The target is a nuclear transport factor 2 family protein from Herbidospora. The site combines strands, helices and loops, with nonpolar side chains lying among charged ones. The binder is a nanobody, whose variable loops, CDR1, CDR2 and CDR3, sit on a conserved framework. All structures and binding effects described here are computed, not measured.

Target sequence: MDFIELTERAWKANREGDASFYDAYLTDDPVAISPWGVETDRAAILRTFAENENPYTRTDQSEHRVVRLSDTSVVHTARVEIDSERGTMVVHATTTMVLDSSGAWRAAVFQITPVA

Starting nanobody: EVQLLESGGGEVQPGGSLRLSCAASGFTVSDRIMSWYRQAPGKQREWVSTILPNGGTLYAESVKGRFTISRDNAKNTLYLQMSSLRAEDTAVYYCATPKSEKPSFLPLPDSYWGQGTLVTVKP

Computed backbone of the complex, before any changes:
């Protein structure tokens, strides 16, 4: 599995408000964490992506790391430069992914921290 | 009605200091995520600093160690203390707060903005 490619697809889906991608990508009990909030309600996470209230126009990843925890679990981290009409920010993003019984890798935890 | 009014901008020499203020109305500053952004001529607006309701602070790499975000809850006012100013700090500075009282987990939430205050660092 190319985990870097998968997270690139996820950021593209975020930019485009493609909640269908996230419906397939998120596990059944996902967690999304940032300094601005913690969301554990799957429907609320999907609604956030679908509403896309401040669309990002650019999400450039760099400094990728893939930490393999087991045959069925990995953590991807990257630096992400985010542009939007309302402003720009750089964050470190962490995605914990698990292999489900169908053979698909799904995101269980997503966390961001602004780059200090 | 949410209103944000920045003040304190002006001209300053390199290495100088300036304190920006953001008077808020329509909400309580200590209950909300409060941020400073800046926009230099011809550039995109960029995030500068955030103070969280619990008092935690975050800074962009370019300003860390030189800028301090704070608030005065009695005056319902947000501050940005800027020191060691450089030419690249020349910009219009905006204060902002997310439109949602419970903003989502995503960065750069949709926000209310002030009108901005200009900081010019002389060459």
């Amino acid at each position: 599995m190319d985990f870097i490619e998968l997270t690139e697809r996820a950021w593209k889906a975020n930019r485009e408000g493609d909640a269908s991608f996230y419906d397939a990508y998120l596990t059944d009990d996902p967690v999304a964490i940032s300094p601005w909030g913690v969301e554990t309600d799957r429907a609320a996470i999907l609604r956030t992506f679908a509403e896309n209230e401040n669309p990002y126009t650019r999400t450039d990843q760099s400094e990728h790391r893939v930490v393999r925890l087991s045959d069925t679990s990995v953590v991807h981290t990257a630096r992400v430069e985010i542009d939007s009409e309302r402003g720009t920010m750089v964050v470190h993003a962490t995605t914990t992914m698990v292999l489900d019984s169908s053979g698909a890798w799904r995101a269980a935890v997503f966390q961001i921290t602004p780059v200090a | 009605e949410v209103q944000l009014l920045e003040s304190g901008g002006g001209e300053v020499q390199p290495g100088g200091s300036l304190r920006l203020s953001c008077a808020a109305s329509g909400f309580t500053v200590s209950d909300r995520i409060m941020s400073w952004y800046r926009q230099a001529p011809g550039k995109q607006r960029e995030w500068v600093s955030t103070i969280l309701p619990n008092g935690g602070t975050l800074y962009a790499e370019s300003v860390k160690g030189r800028f301090t975000i704070s608030r005065d809850n009695a005056k319902n006012t947000l501050y940005l203390q800027m020191s060691s100013l450089r030419a690249e700090d020349t910009a219009v500075y905006y204060c902002a707060t997310p439109k949602s009282e419970k903003p989502s987990f995503l960065p750069l939430p949709d926000s209310y903005w002030g009108q901005g205050t200009l900081v010019t660092v002389k060459p």

Residues are numbered sequentially along each chain, not by an antibody scheme. Every replacement is in the binder, and each variant is made from, and compared with, the best design so far.

The first variant is p.Leu108Thr, in CDR3. The leucine rests against target Ile82, Gly87, Thr88 and Met89, with a backbone hydrogen bond to target Asn54. The replacement is predicted to diminish binding greatly. No reliable bound arrangement emerges, possibly because the shorter, more polar threonine cannot cover this surface.

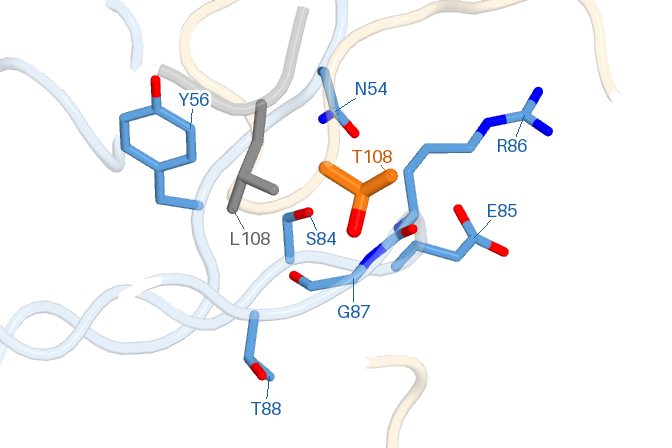
The p.Leu108Thr variant is laid onto the earlier pose, old side chain gray and new orange, with target residues including Asn54, Gly87 and Thr88 in blue. The close-ups each come from a single predicted structure, whose polar contacts are dashed; some don't hold up in repeat predictions, and the text doesn't count them.

Two CDR3 replacements come together in p.Ser104Ile and p.Asp110Pro. The serine grazes target Ser34, Trp36, Gly37 and Thr48, while the aspartate forms a salt bridge with target Arg86, near the like charge of Glu53. A large loss is predicted, and the binder cannot be placed with confidence. Added bulk, a missing charge or a constrained backbone could each be responsible.

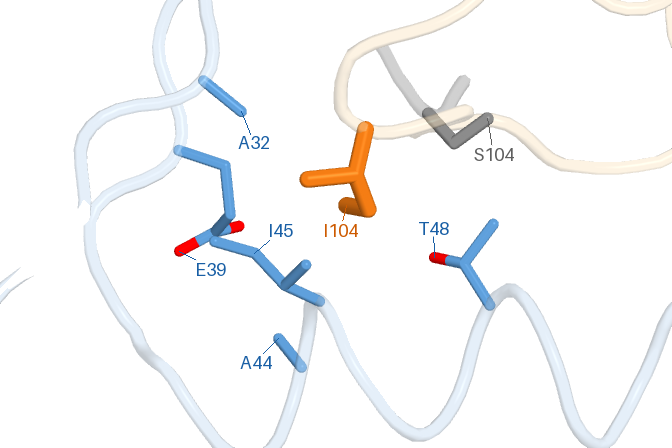
The p.Ser104Ile replacement appears with target Ala32, Glu39, Ile45 and Thr48.

Also in CDR3, p.Pro107Asn is paired with p.Pro109Leu. Binder Pro107 nestles among target Trp36, Tyr56, Ile82, Val91 and Ile112, with a backbone hydrogen bond to Tyr56, whereas binder Pro109 has no lasting contact. Predicted binding falls sharply, leaving the complex uncertain. A polar amide in nonpolar surroundings is a plausible cause, though the pair does not isolate it.

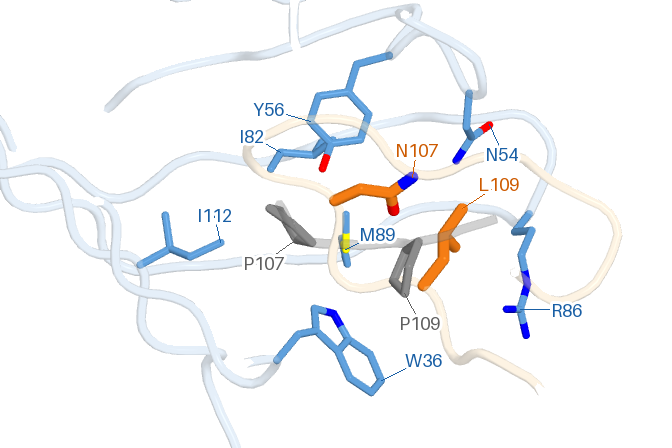
Target Trp36, Tyr56, Ile82 and Arg86 are drawn around p.Pro107Asn and p.Pro109Leu.

With p.Pro107Gln, the proline in that nonpolar cluster is replaced alone. The result is a large predicted loss, with no dependable pose. The site probably suits proline's compact, rigid ring better than a flexible polar chain.

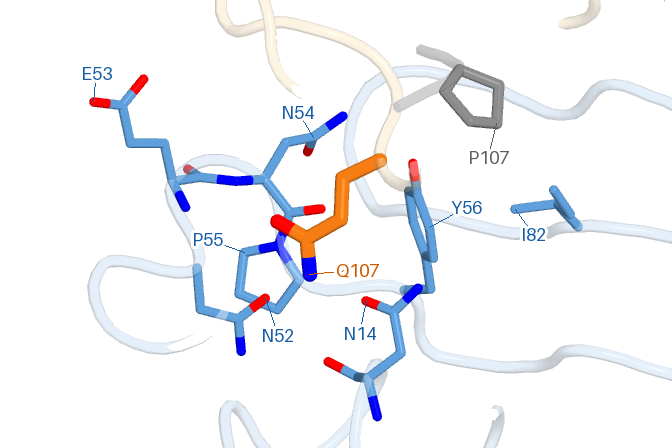
The p.Pro107Gln variant is overlaid on the earlier pose near target Asn54, Tyr56 and Ile82.

Next door, p.Leu106Gln replaces a leucine lying against Thr48 and Phe49 on a target helix. Predicted binding is essentially unchanged, and the starting design stays. Glutamine keeps the Thr48 contact and hydrogen-bonds to target Tyr56, which may offset the lost packing on Phe49.

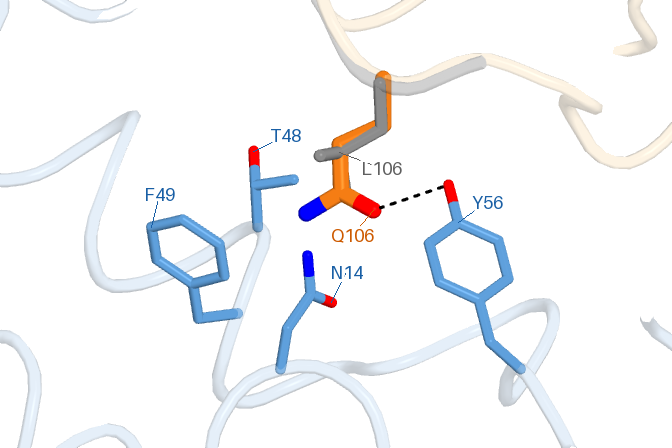
The p.Leu106Gln replacement is shown with target Asn14, Thr48, Phe49 and Tyr56.

In CDR2, p.Thr50Lys changes a threonine that only brushes target Trp36. This is predicted to diminish binding severely, and no trustworthy placement results. A lightly touching residue can still occupy a tight space, and this one may have no room for a long, charged lysine.

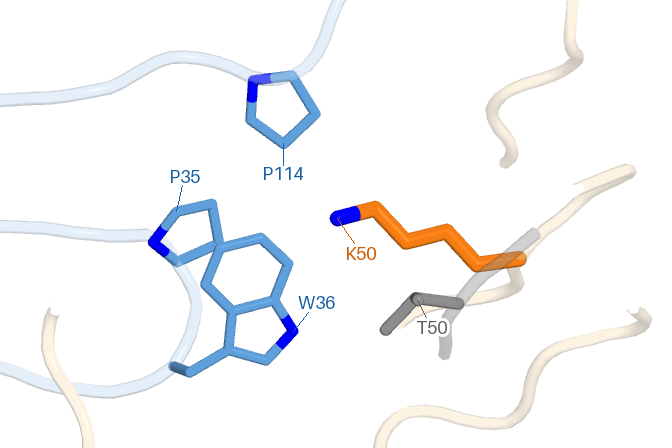
Target Pro35, Trp36 and Pro114 appear beside p.Thr50Lys.

In CDR1, p.Ile33Pro replaces an isoleucine that leans on target Trp36. It is predicted to boost binding greatly and becomes the best design so far. Proline keeps the Trp36 contact. Elsewhere, binder Arg45 gains a hydrogen bond to the backbone of target Arg86, a backbone bond to target Ser34 passes from binder Phe105 to Ser104, and binder Glu61 leaves target Ala116. Proline may steady the loop in a suitable shape, but the contacts alone do not explain so large an effect.

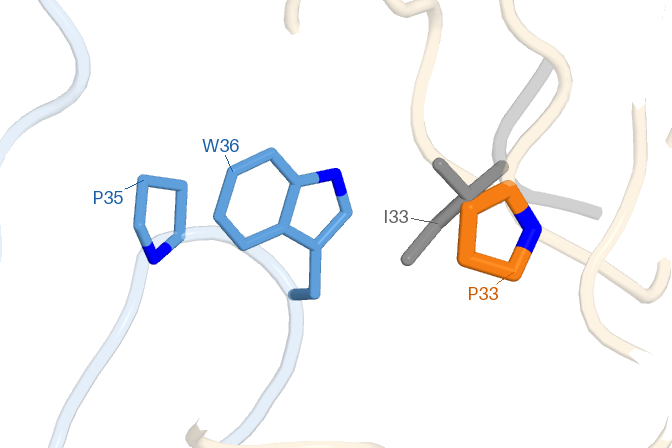
The p.Ile33Pro replacement sits beside target Pro35 and Trp36.

On this background, p.Ser111Glu alters a CDR3 serine with no persistent target partner. The prediction hardly moves, and the replacement is not kept. Glutamate finds no steady partner either, which probably explains the result despite some shifting of contacts elsewhere.

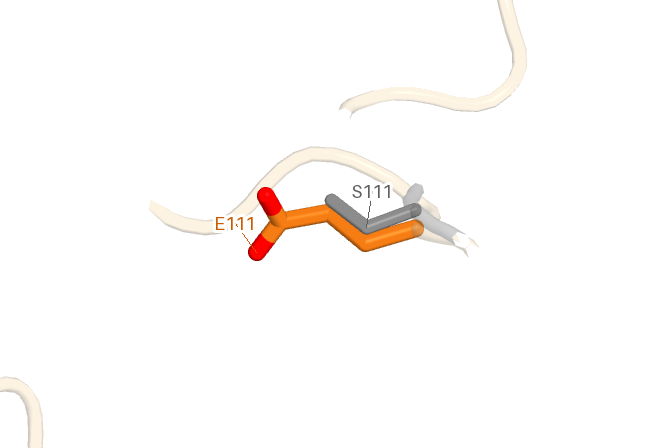
The p.Ser111Glu replacement is shown with no target residue near enough to draw.

Now p.Leu106Gln returns, in a design where the leucine only skims target Asn14, Trp36, Thr48, Phe49 and Tyr56. It gives a predicted loss and is set aside. Glutamine hydrogen-bonds to Asn14 and lies against Phe49 and Tyr56, contacts that look useful and leave the loss unexplained.

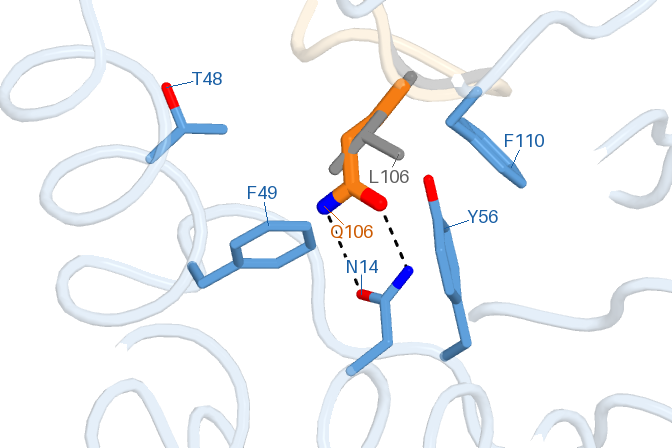
Target Asn14, Thr48, Phe49 and Tyr56 surround p.Leu106Gln.

Another variant combines p.Pro109Leu with p.Ser111Glu. The proline just reaches target Asn54, and the serine has no stable contact. The pair brings a predicted gain, and both are carried forward. Binder Leu109 lightly touches target Asn54 and Arg86, while binder Glu111 now forms a salt bridge with Arg86, despite lying near target Glu53. Since the glutamate alone made no difference, removing the proline may let the loop bring that charge into position.

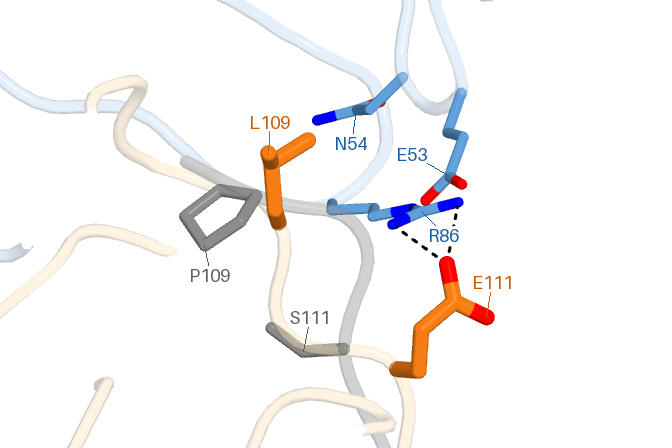
The p.Ser111Glu and p.Pro109Leu replacements appear with target Glu53, Asn54 and Arg86.

Two leucines change in p.Leu58Met and p.Leu108Trp. The first, in CDR2, covers target Pro35 and Trp36, and the second meets target Tyr56, Ile82 and Gly87 through Met89. A large predicted loss follows. Methionine retains only Pro35, tryptophan loses Ile82 and the backbone bond to target Asn54, and binder Arg45 releases target Arg86. The bulky indole may fit poorly, though either replacement could contribute.

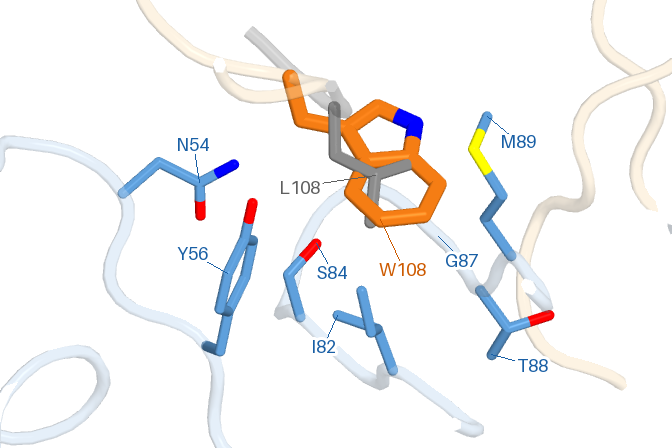
The p.Leu108Trp replacement is drawn with target Tyr56, Ile82, Thr88 and Met89.

The p.Leu106Gln replacement is tried again, with the leucine now resting on target Thr48 alone. Here it is predicted to boost binding and joins the best design so far. Glutamine keeps that contact, and the additions lie elsewhere: binder Gln44 hydrogen-bonds to target Asp83, binder Thr50 settles against target Trp36, and the backbones of binder Ser104 and target Gly37 pair up. One replacement has thus been neutral, unfavorable and favorable in the predictions, suggesting that its effect depends on how the surrounding loops sit.

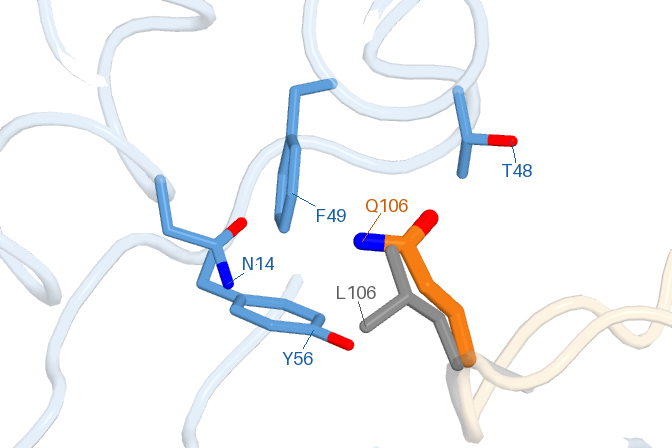
This view shows p.Leu106Gln among target Asn14, Thr48, Phe49 and Tyr56.

In CDR3, p.Phe105Leu removes a ring that spans target Ala32, Glu39, Ile45, Thr48 and Phe49, at a position with a backbone bond to target Ser34. It is predicted to diminish binding. Leucine still reaches Ala32, Glu39 and Ile45 but loses Thr48, Phe49 and that bond. Being hydrophobic is apparently not enough where the surface accommodates a broad ring.

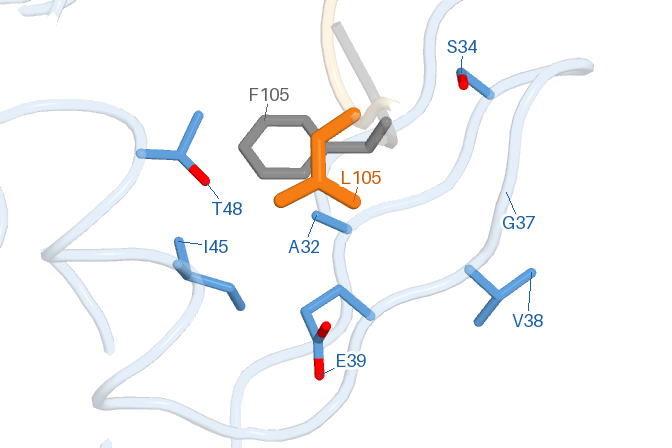
Target Ala32, Glu39, Ile45 and Thr48 frame p.Phe105Leu.

The pair p.Asn54Asp and p.Leu109Pro changes a CDR2 asparagine with no steady contact and a leucine that now lies against target Glu53, with a backbone bond to target Arg86. The predicted loss is large. Aspartate finds no partner, and proline gives up both interactions, merely brushing the target's own Asn54. Proline's restricted backbone, which lacks an amide hydrogen, may be responsible, although the added charge cannot be excluded.

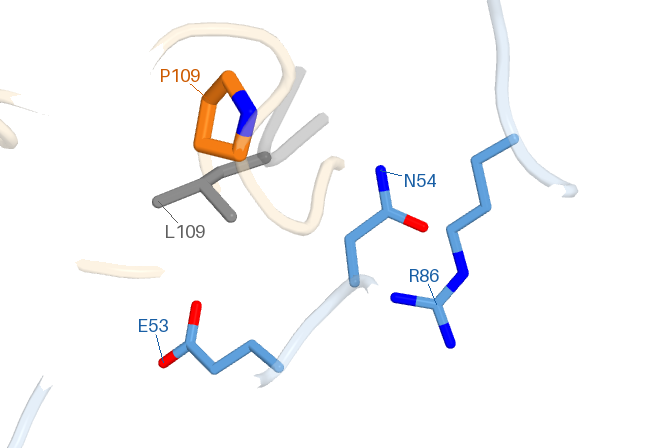
The p.Leu109Pro replacement is shown near target Glu53, Asn54 and Arg86.

On its own, p.Leu109Gly removes the side chain that meets target Glu53. This is predicted to diminish binding greatly. The backbone bond to target Arg86 survives, but the Glu53 packing disappears, and binder Gln44, Arg45 and Thr50 lose their links to target Asp83, Arg86 and Trp36, respectively. Leucine probably provides both packing and a degree of restraint that glycine lacks.

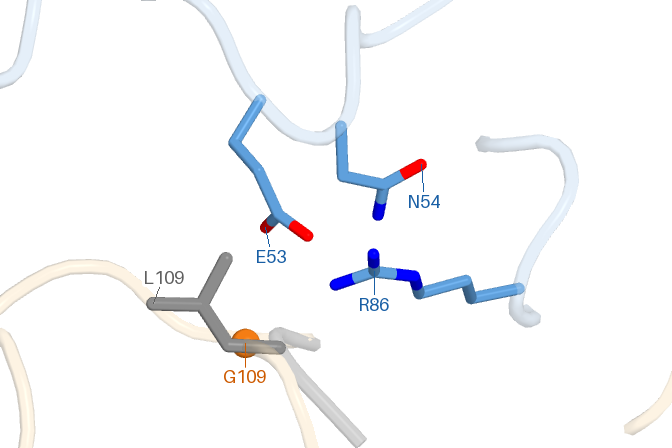
Target Glu53, Asn54 and Arg86 are drawn beside p.Leu109Gly.

Next, p.Leu108Phe accompanies p.Glu111Gln. The leucine fits against target Ile82 and Gly87 through Met89, and the glutamate pairs with target Arg86. Predicted binding drops steeply, with no convincing bound structure. Crowding by the ring and removal of the salt bridge are both plausible causes and cannot be separated here.

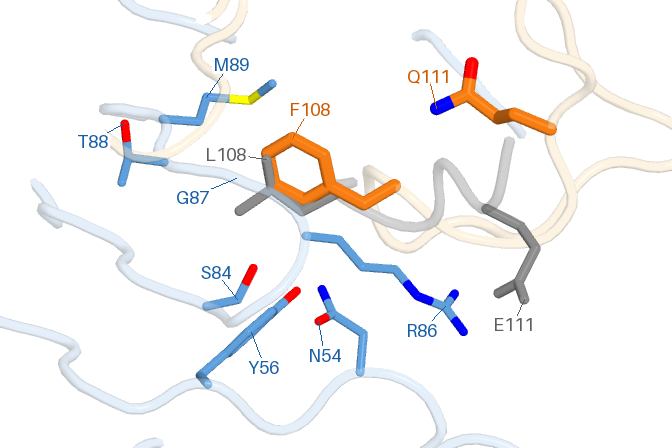
The p.Leu108Phe and p.Glu111Gln replacements appear with target Tyr56, Arg86, Thr88 and Met89.

With p.Leu52Ile and p.Pro103Gly, the changes fall on a CDR2 leucine resting on target Pro35 and Trp36 and a CDR3 proline grazing target Trp36 and Gly37. The outcome is a predicted loss. Isoleucine only skims Pro35 and Trp36, glycine just reaches Trp36, and binder Leu109 loses its hold on target Glu53 and Arg86. Altered branching or a looser CDR3 could account for this.

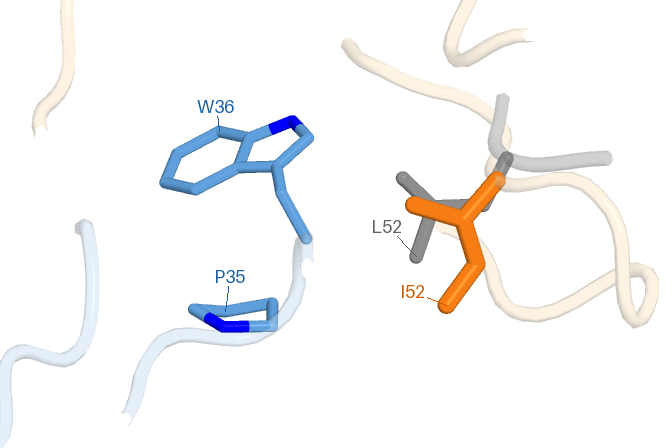
The p.Leu52Ile replacement lies beside target Pro35 and Trp36.

The p.Pro107Arg variant replaces the proline now seated against target Trp36, Met89 and Ile112, with its backbone bond to target Tyr56. It brings a large predicted loss, and the binder's position is unresolved. As with the amides tried here, a polar, flexible side chain seems ill suited to this nonpolar spot.

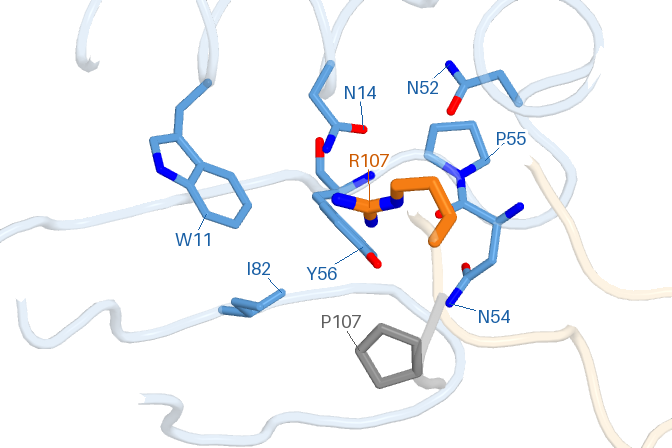
The p.Pro107Arg variant is superimposed on the earlier pose near target Trp11, Asn14, Tyr56 and Ile82.

Another pairing joins p.Leu52Phe to p.Leu109Gly, replacing the leucine on target Pro35 and Trp36 and the one on target Glu53. It is predicted to diminish binding greatly. Phenylalanine keeps only Pro35, and glycine only the backbone bond to target Arg86. The glycine alone gives a large predicted loss with the same shifts elsewhere, so little can be concluded about the phenylalanine.

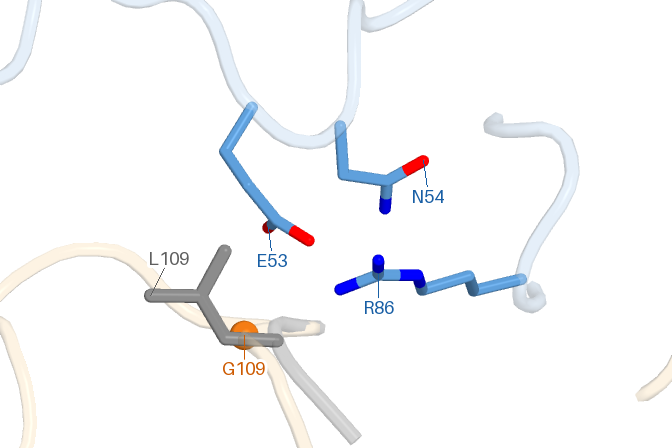
This view shows p.Leu109Gly with target Glu53, Asn54 and Arg86.

The best design overall carries p.Ile33Pro, p.Leu106Gln, p.Pro109Leu and p.Ser111Glu. It shows a large predicted gain over the start, and its interface is modelled with confidence.

Final nanobody: EVQLLESGGGEVQPGGSLRLSCAASGFTVSDRPMSWYRQAPGKQREWVSTILPNGGTLYAESVKGRFTISRDNAKNTLYLQMSSLRAEDTAVYYCATPKSEKPSFQPLLDEYWGQGTLVTVKP

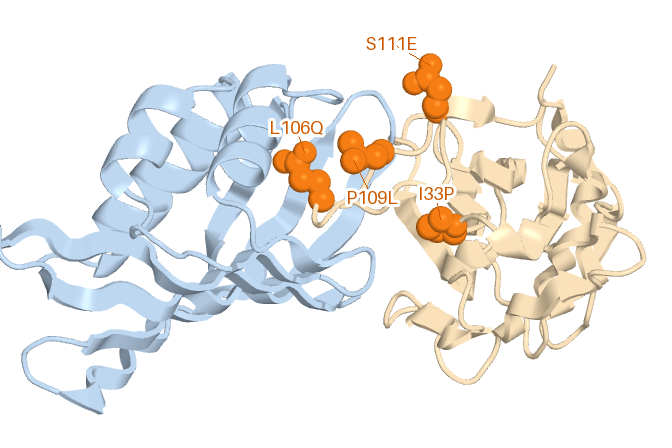
The whole complex is shown with the target pale blue, the binder pale orange and the side chains that differ from the start as orange spheres.

Against this target, the predictions favor a closely fitted nonpolar core in CDR3: an aromatic Phe105 against the target helix bearing Ile45 and Phe49, a compact Pro107 by target Trp36 and Ile112, and Leu108 against target Ile82 and Met89. They also favor binder Leu109 together with an acidic Glu111 facing target Arg86. Binder Gln106 is preferred only in the design that already has that pair.

Around target Pro35 and Trp36, the favored binder has a rigid Pro33, a small Thr50 and leucines at 52 and 58, though those leucines are never tested alone. Framework residues Gln44, Arg45 and Trp47 engage the target stretch from Asp83 to Met89, and their tolerance for change is unknown. The predictions argue against polar replacements at binder positions 107 and 108, lysine at 50, leucine in place of the ring at 105, and glycine at 109. On the weaker evidence of paired replacements, they also discourage aromatic bulk at 108 and proline at 109 or 110.